Design review of an antibody Fv against a DUF3168 protein

The target was a DUF3168 domain-containing protein from Galactobacter valiniphilus. Its site combined helical surfaces with loops containing glycine and proline.

Target sequence: MADPSAIVMAVLQGVPGLTGGVYDGQVPDTIPTTGQGKFVKPYAVLWAGTGDDIPAERDLTRLSAADVLDWRPQVTVVGPSGAVCRDGARAVLAALRNLHVGGGWLIPDADHNRQLSPIPDNTVTPVRMFMPLRFRLVTTQ

Starting heavy and light chains: VH: EVQLLESGPGLVKPSQTLSLTCTVSGGSISSYSYYWSWIRQHPGKGLEWIGYIYFDGDTKYNPSLKSRVAMSVDTSKNQFSLTLSSVTAADTAVYYCARTGIFTGALDIWGQGTLVTVSS VL: DIQMTQSPSSLSASVGDRVTIACRASQSIFVSLNWYQQKPGKAPKLLIYAADKLESGVPSRFSGSGSGTDFTLTISSVRPEDFATYFCQQVRKIPYTFGQGTKVDIK

Here is the predicted structure of the unmutated complex.
């Protein structure tokens, strides 16, 4: 079975407009910029664990042993402005919603994601805005 | 309402440089959310993506044309431009400019198109 | 380059018919596919983006489906204004390539 993270990375790499790159489990060493360093290039970071989780350590609220094999990746979208960051987030949601991977379907966490607003990181130049999107893999165990 | 309009000469001689300008009205070319694209349609054939430019001047070109194509943007005139050097009869086409959503790649607003004929 | 192949190249339909147009990519493009309508002498018009998202102002009789390599545009009940040529376009990888087009003719 293909590694779910690798499949998600391949899909993200095909999202138009992520010209600053797509990163797996790390932020870029140097902020990707354009316009002579004035603008952050949009990029995304996949924060993912393994395709299998240990039930007791991961989620004590689960209902049965049949639900214990769960994967909850996060994709953080980064952009030069709140508007671009929201548009990038919509593109990532569209690309990953219902993606068949790991013997299941990748579902956005709508309750979490609906409440998100772009978050500024003013500690670096140029300023970057980010949105951490959450997903859940729904599989048959 | 954003509108795009192509302008430039309709007849170009072989080996010369084709030059077109797209004027954006009803909105600003200086947008974080859009690329500004050129597409052409050959007579009786399909559509060919030429490339796009971002308002800061960053470009991407079709590799088949990269050696001959250049794009520029003039934000003060709300315009972006295409040049294609060393033209042949194979470059005869209707040339469109279009607005492209950076995250969808979708060409959501098109100019009316301008026919460019390469003939001696 | 990713090649996009449409089928059929042309079809005839009567008003009220259900029309389907297929588009196949030479490699997976996931959902990075757009559909356009073009009438003679006019620029193309965007119908569908991201494989299945309807562009604002486009009638709901148009729908898109598919992922990976196989995609479909459907017109649930063809109207007289729908007789046109339809193009798919992949936006997974530069150069962004189009299908060769499908002409939908009356009758």
């Amino acid at each position: 079975m293909a590694d779910p993270s690798a499949i998600v990375m391949a899909v993200l790499q095909g999202v138009p407009g992520l010209t600053g790159g797509v990163y797996d489990g790390q932020v870029p060493d140097t902020i990707p910029t354009t316009g002579q360093g004035k603008f952050v290039k949009p990029y995304a970071v996949l924060w993912a664990g393994t395709g299998d989780d240990i039930p007791a350590e991961r989620d004590l609220t689960r209902l049965s042993a049949a639900d214990v094999l769960d994967w909850r990746p996060q994709v953080t979208v980064v952009g030069p402005s709140g508007a671009v960051c929201r548009d990038g987030a919509r593109a990532v949601l569209a690309a990953l919603r219902n993606l068949h991977v790991g013997g299941g379907w990748l579902i956005p966490d709508a309750d979490h994601n609906r409440q998100l607003s772009p978050i500024p990181d003013n500690t670096v130049t140029p300023v970057r805005m980010f949105m951490p999107l959450r997903f859940r893999l729904v599989t048959t165990q | 309402e954003v509108q795009l309009l192509e302008s430039g000469p309709g007849l170009v001689k072989p080996s010369q440089t084709l030059s077109l300008t797209c004027t954006v009205s009803g909105g600003s070319i200086s947008s974080y959310s859009y690329y500004w694209s050129w597409i052409r349609q050959h007579p009786g054939k399909g559509l060919e993506w030429i490339g796009y430019i971002y308002f800061d001047g960053d470009t991407k070109y079709n590799p088949s044309l990269k050696s001959r194509v250049a794009m520029s943007v003039d934000t003060s005139k709300n315009q972006f431009s295409l040049t294609l050097s060393s033209v042949t009869a194979a470059d005869t086409a209707v040339y469109y400019c279009a607005r492209t959503g950076i995250f969808t790649g979708a060409l959501d607003i098109w100019g009316q198109g301008t026919l460019v004929t390469v003939s001696s | 380059d990713i090649q996009m192949t449409q089928s059929p190249s042309s079809l005839s339909a009567s008003v009220g018919d259900r029309v389907t147009i297929a588009c196949r990519a030479s490699q997976s493009i996931f959902v990075s596919l757009n559909w356009y309508q073009q009438k003679p002498g006019k620029a193309p018009k965007l119908l569908i983006y991201a494989a299945d998202k309807l562009e604002s102002g486009v009638p709901s009789r148009f729908s898109g489906s598919g992922s990976g390599t196989d995609f479909t545009l459907t017109i649930s009940s063809v109207r007289p204004e729908d007789f046109a040529t339809y193009f798919c376009q992949q936006v997974r990888k530069i150069p962004y390539t189009f299908g060769q087009g499908t002409k939908v003719d009356i009758k």

Numbering runs sequentially along each chain. At the start, heavy F103 lay among target G17, L18, P42, V84, D87, G88 and A91. Heavy Y32 and D56 reached target F39 and T34 respectively, while the light chain met the target between A10 and P16. All structures and changes in binding were computed, not measured.

1. F to L at heavy position 55 with F to M at heavy 103 was predicted to stabilize binding greatly. In CDR-H2, L55 settled against target F39, which the phenylalanine had only grazed. In CDR-H3, M103 kept most of the old ring's contacts and took over from heavy I102 a backbone hydrogen bond to target G17. Slimmer, more flexible side chains may have seated better, though neither mutation was tested alone. This mutant became the current lead.

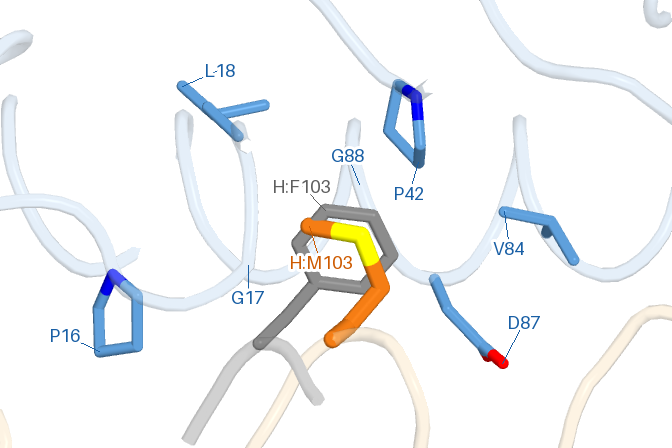
F (gray) to M (orange) at heavy 103, with target residues including G17, P42 and V84 in blue. In every panel, a dashed line is a polar contact in that particular model; the text goes by what most predictions agree on, which may be fewer bonds.

2. Under D to Y at heavy 58, I to L at heavy 102, S to D at light 32 and R to T at light 92, predicted affinity fell sharply. No reliable complex emerged. In the current lead, heavy D58 and light R92 hydrogen-bonded to the target backbone at G35 and Q13, and heavy I102 rested on target P42 and V84. Disturbing any of these could have mattered.

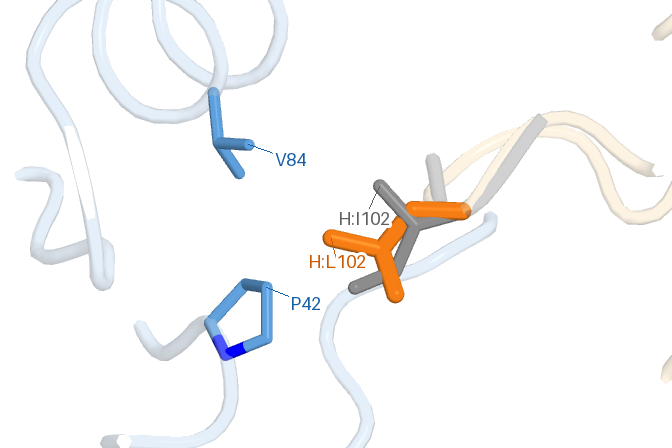
I to L at heavy 102, overlaid on the lead's pose beside target P42 and V84.

3. D to S at heavy 56 and 58, M to W at heavy 103 and V to L at light 31 left a much weaker predicted binder. Its placement was uncertain. Serines may have been too short to replace the aspartates' hydrogen bonds to target T34 and G35, and tryptophan may have crowded the methionine's site.

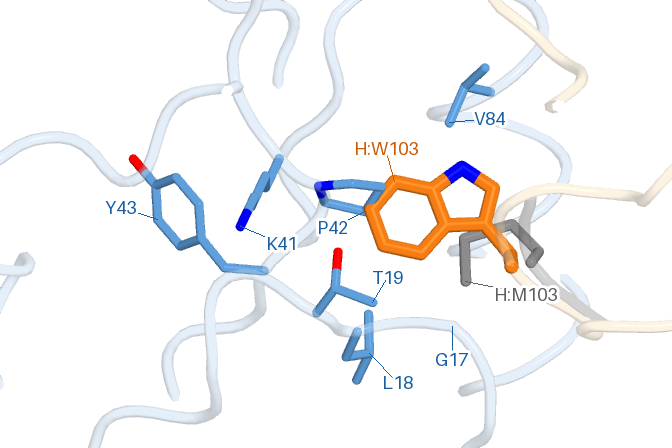
M to W at heavy 103, overlaid on the lead's pose near target G17, L18, P42 and V84.

4. The mutant with F to V at light 30 and R to L at light 92 was computed to be an equivalent binder. Light V30 touched target G14 as the ring had. Light L92 gave up arginine's hydrogen bond to target Q13 for packing on G14, whose backbone gained a bond from light S32. Gains and losses apparently balanced, and the current lead stayed.

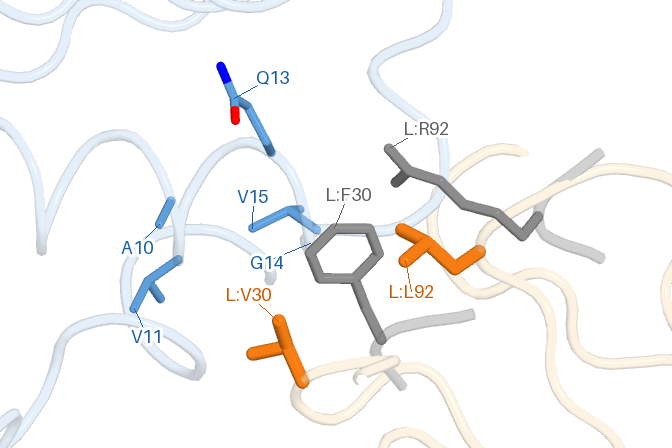
F to V at light 30 and R to L at light 92, with target A10, V11, Q13 and G14.

5. Y to E at heavy 32, S to A at light 32 and R to L at light 92 were together predicted to stabilize binding. Heavy E32 kept target F39 and S81 but let go of P80. Light A32 closed onto target P16, light L92 met G14, and light F30 gained A10 and V11. Nonpolar side chains plausibly suited this stretch of the target, although the leucine had brought no gain in mutant 4. All three entered the current lead.

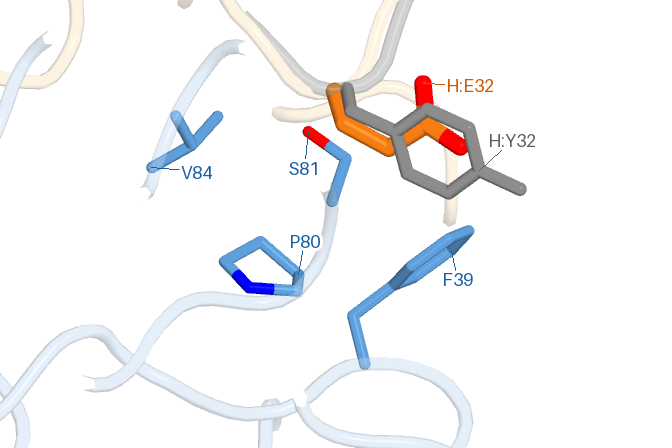
Y to E at heavy 32, with target F39, P80, S81 and V84.

6. With M to T at heavy 103 and F to H at light 30, modelled affinity moved downward. Methionine had spanned target G17, L18, P42, V84, D87 and G88, whereas threonine reached only D87. Histidine kept target G14 but lost A10 and V11. The short, polar threonine probably left its site underfilled.

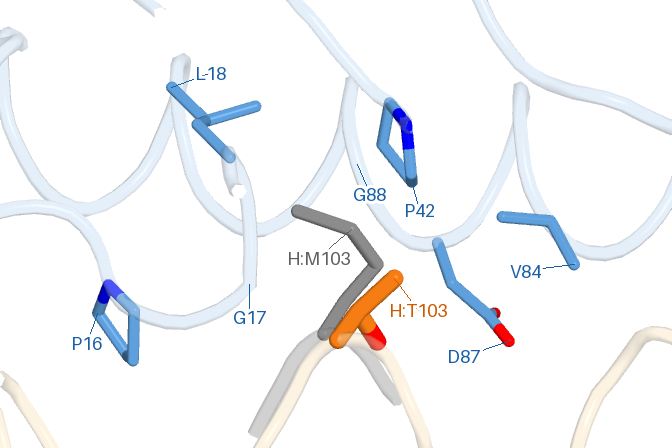
M to T at heavy 103, with target G17, P42, V84 and D87.

7. E back to Y at heavy 32 and M to L at heavy 103 made the Fv a weaker binder in the prediction. Tyrosine recovered target P80, but leucine missed target L18 and V84, and light F30 slipped off A10 and V11. Branched leucine may have lacked methionine's reach, though the reversion could also have contributed.

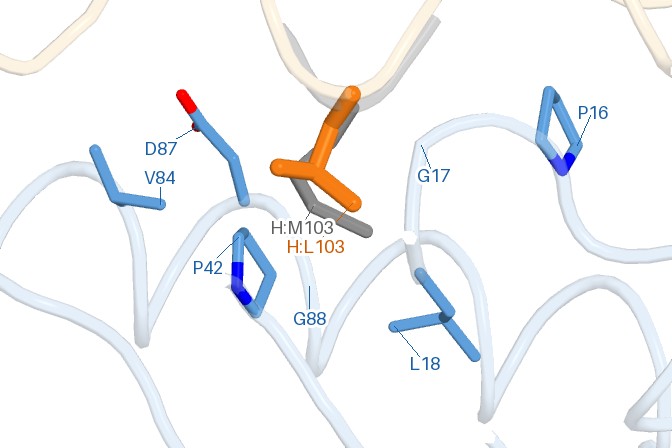
M to L at heavy 103, with target L18, P42, V84 and G88.

8. For D to E at heavy 56, I to S at heavy 102, F to Y at light 30 and V to Q at light 91, the computed verdict was a severely impaired binder. There was no dependable structure to inspect. Three nonpolar side chains that had covered target P42, V11 and P16, among others, became more polar, and the longer glutamate may have misplaced the hydrogen bond to target T34.

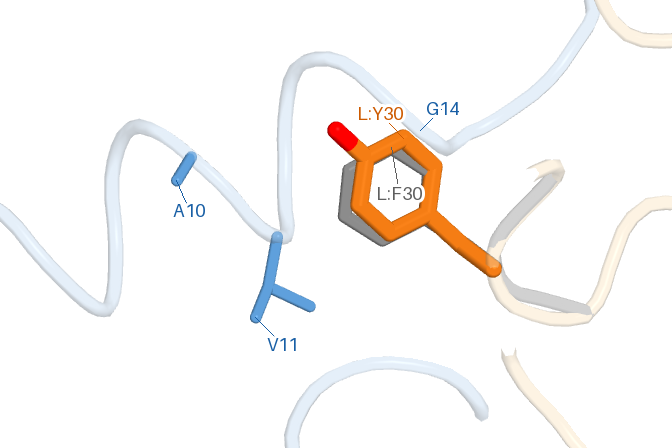
F to Y at light 30, overlaid on the lead's pose beside target A10, V11 and G14.

9. S to G at heavy 33, I to T at heavy 102 and M to F at heavy 103 were predicted to destabilize binding greatly. The binding mode was unresolved. Phenylalanine had been accommodated in the starting design, so its bulk alone seemed an incomplete explanation. Threonine may have weakened the packing on target P42 and V84, and glycine may have loosened CDR-H1.

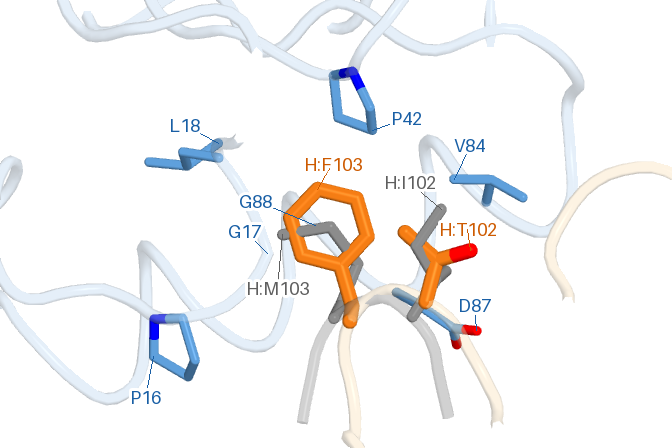
M to F at heavy 103 and I to T at heavy 102, with target G17, P42 and V84.

10. Under E to H at heavy 32, D to W at heavy 56, M to Y at heavy 103 and V to F at light 91, expected affinity dropped steeply. The Fv could not be placed with confidence. Rings replaced side chains already in contact with target F39, T34, P42 and P16, suggesting crowding, but no single cause could be separated.

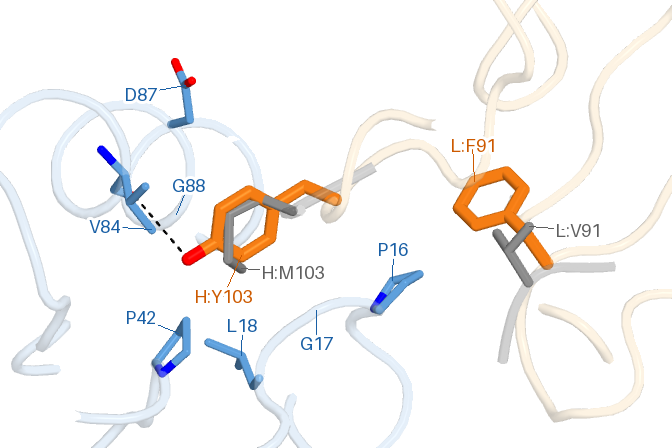
M to Y at heavy 103 and V to F at light 91, with target P16, G17 and P42.

11. F to V at light 30, E to Q at light 55 and I to L at light 94 left predicted binding about equally good. Valine kept target G14 while losing A10 and V11, which suggested that those ring contacts were dispensable. The other two positions had no persistent contact before or after. The mutations were not carried forward.

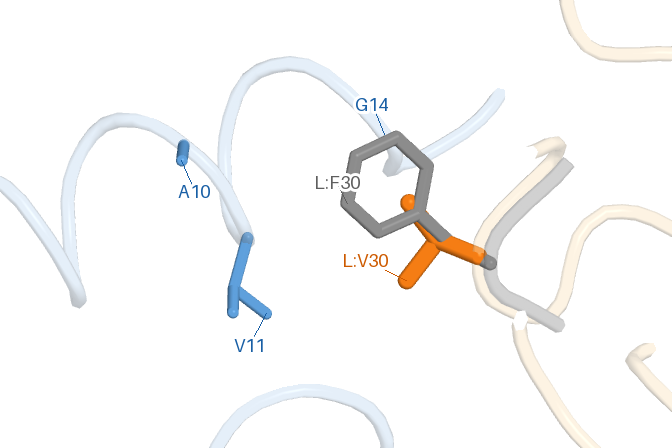
F to V at light 30, with target A10, V11 and G14.

12. The mutant with D to K at heavy 58 and L to R at light 92 was modelled as a badly impaired binder. It yielded no trustworthy pose. Earlier leads had carried light R92, making lysine the likelier cause. It replaced an aspartate that touched target T34 and bonded to the G35 backbone, and its positive charge may have repelled nearby target K41.

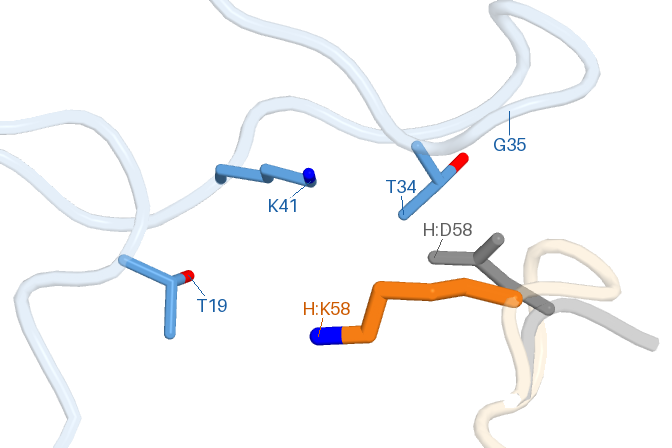
D to K at heavy 58, overlaid on the lead's pose near target T34, G35 and K41.

13. S to Q at heavy 33, G to T at heavy 101, F to V at light 30 and V to F at light 31 were computed to be stabilizing for binding. Where serine had only skimmed the helix, heavy Q33 leaned on target A83 and hydrogen-bonded to D87. Light F31 turned an idle position into contact with target V11, G14, V15 and A95. Light V30 kept only target G14, heavy T101 made no lasting contact, and heavy I102 left target P42 and V84. The added reach of Q33 and F31 was the most plausible explanation, though neither was isolated. All four joined the current lead.

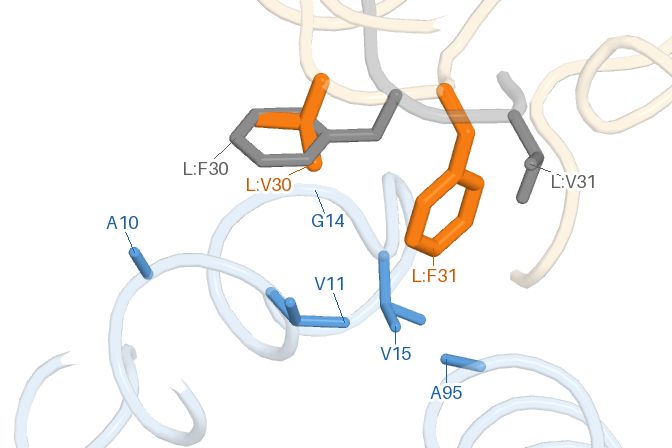
F to V at light 30 and V to F at light 31, with target V11, G14, V15 and A95.

14. With Y to T at heavy 54, L to M at heavy 55 and I to L at heavy 102, predicted affinity moved far downward. No convincing complex was found. Heavy Y54 had bridged target T34 and F39, with heavy L55 also on F39, so losing the ring was a plausible cost. Heavy I102 by then only brushed target P16 and G17, but might still have shaped its own loop.

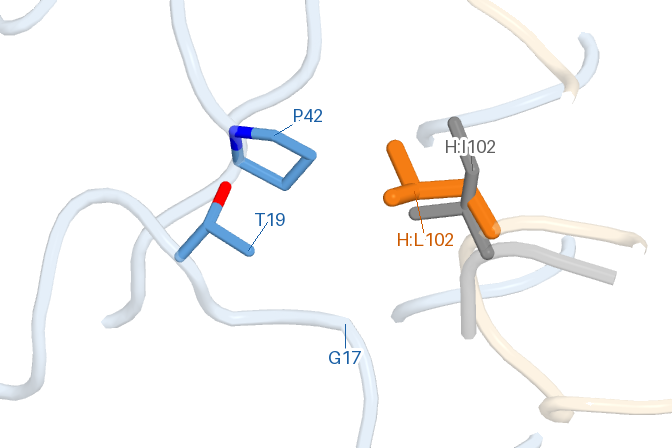
I to L at heavy 102, with target G17, T19 and P42.

15. L to A at heavy 55, D to I at heavy 56, V to Y at light 30 and A to T at light 32 gave a far weaker binder by prediction. Alanine no longer reached target F39, and isoleucine, though touching F39 and P80, lost the hydrogen bond to T34. Heavy E32 and Y54 also shed contacts. Light Y30 stayed on target G14, light T32 met G14 and P16, and heavy D58 gained bonds to target T34, apparently without making up the loss.

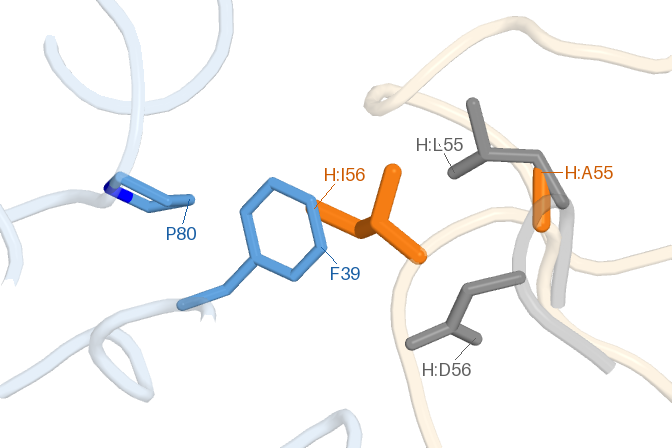
D to I at heavy 56 and L to A at heavy 55 near target F39 and P80, with the lead overlaid on the mutant's pose.

16. For Q to F at heavy 33 and D to W at heavy 58, the predicted verdict was a greatly impaired binder. Its position on the target remained doubtful. Both mutations put large rings in place of polar side chains, probably sacrificing the hydrogen bonds to target D87 and G35.

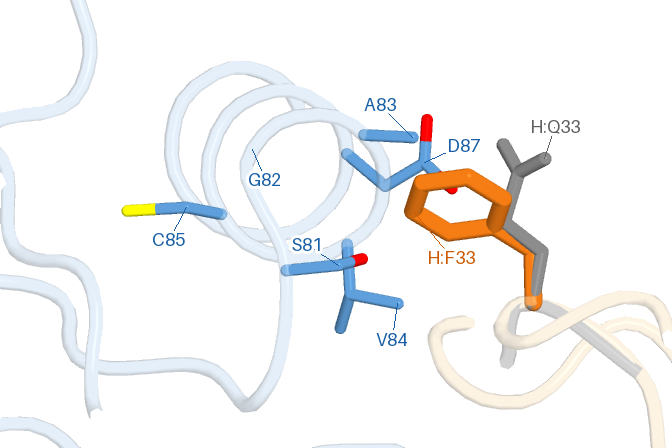
Q to F at heavy 33, overlaid on the lead's pose beside target A83, V84 and D87.

The best design was mutant 13, which also carried the mutations of mutants 1 and 5. It was predicted to bind far better than the start, with a confidently modelled interface.

Final heavy and light chains: VH: EVQLLESGPGLVKPSQTLSLTCTVSGGSISSEQYYWSWIRQHPGKGLEWIGYIYLDGDTKYNPSLKSRVAMSVDTSKNQFSLTLSSVTAADTAVYYCARTTIMTGALDIWGQGTLVTVSS VL: DIQMTQSPSSLSASVGDRVTIACRASQSIVFALNWYQQKPGKAPKLLIYAADKLESGVPSRFSGSGSGTDFTLTISSVRPEDFATYFCQQVLKIPYTFGQGTKVDIK

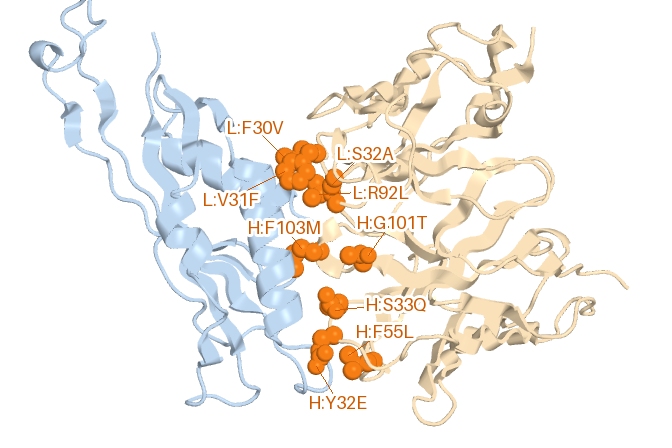
The final complex, with the target pale blue, the binder pale orange and side chains differing from the start as orange spheres.

The predictions favored a long, flexible, nonpolar side chain at heavy 103, where methionine lay between target G17, P42 and the helix around G88. At the target loop from T34 to F39, they favored packing by heavy Y54 and L55 beside short hydrogen-bonding aspartates at heavy 56 and 58. The best combination also placed heavy E32 against target F39 and S81, and a polar heavy Q33 within reach of D87. On the light chain, it had an aromatic at 31 and aliphatic residues at 30, 91 and 92 over target G14 and P16, with position 30 accepting either valine or phenylalanine.

The predictions argued against short, branched or aromatic replacements at heavy 103, and against positive charge at heavy 58, where neighboring heavy K60 already lay close to target K41. Every mutant that altered heavy D56, D58 or I102 fared far worse. Those mutations always came with others, so the case for preserving each residue remained an inference.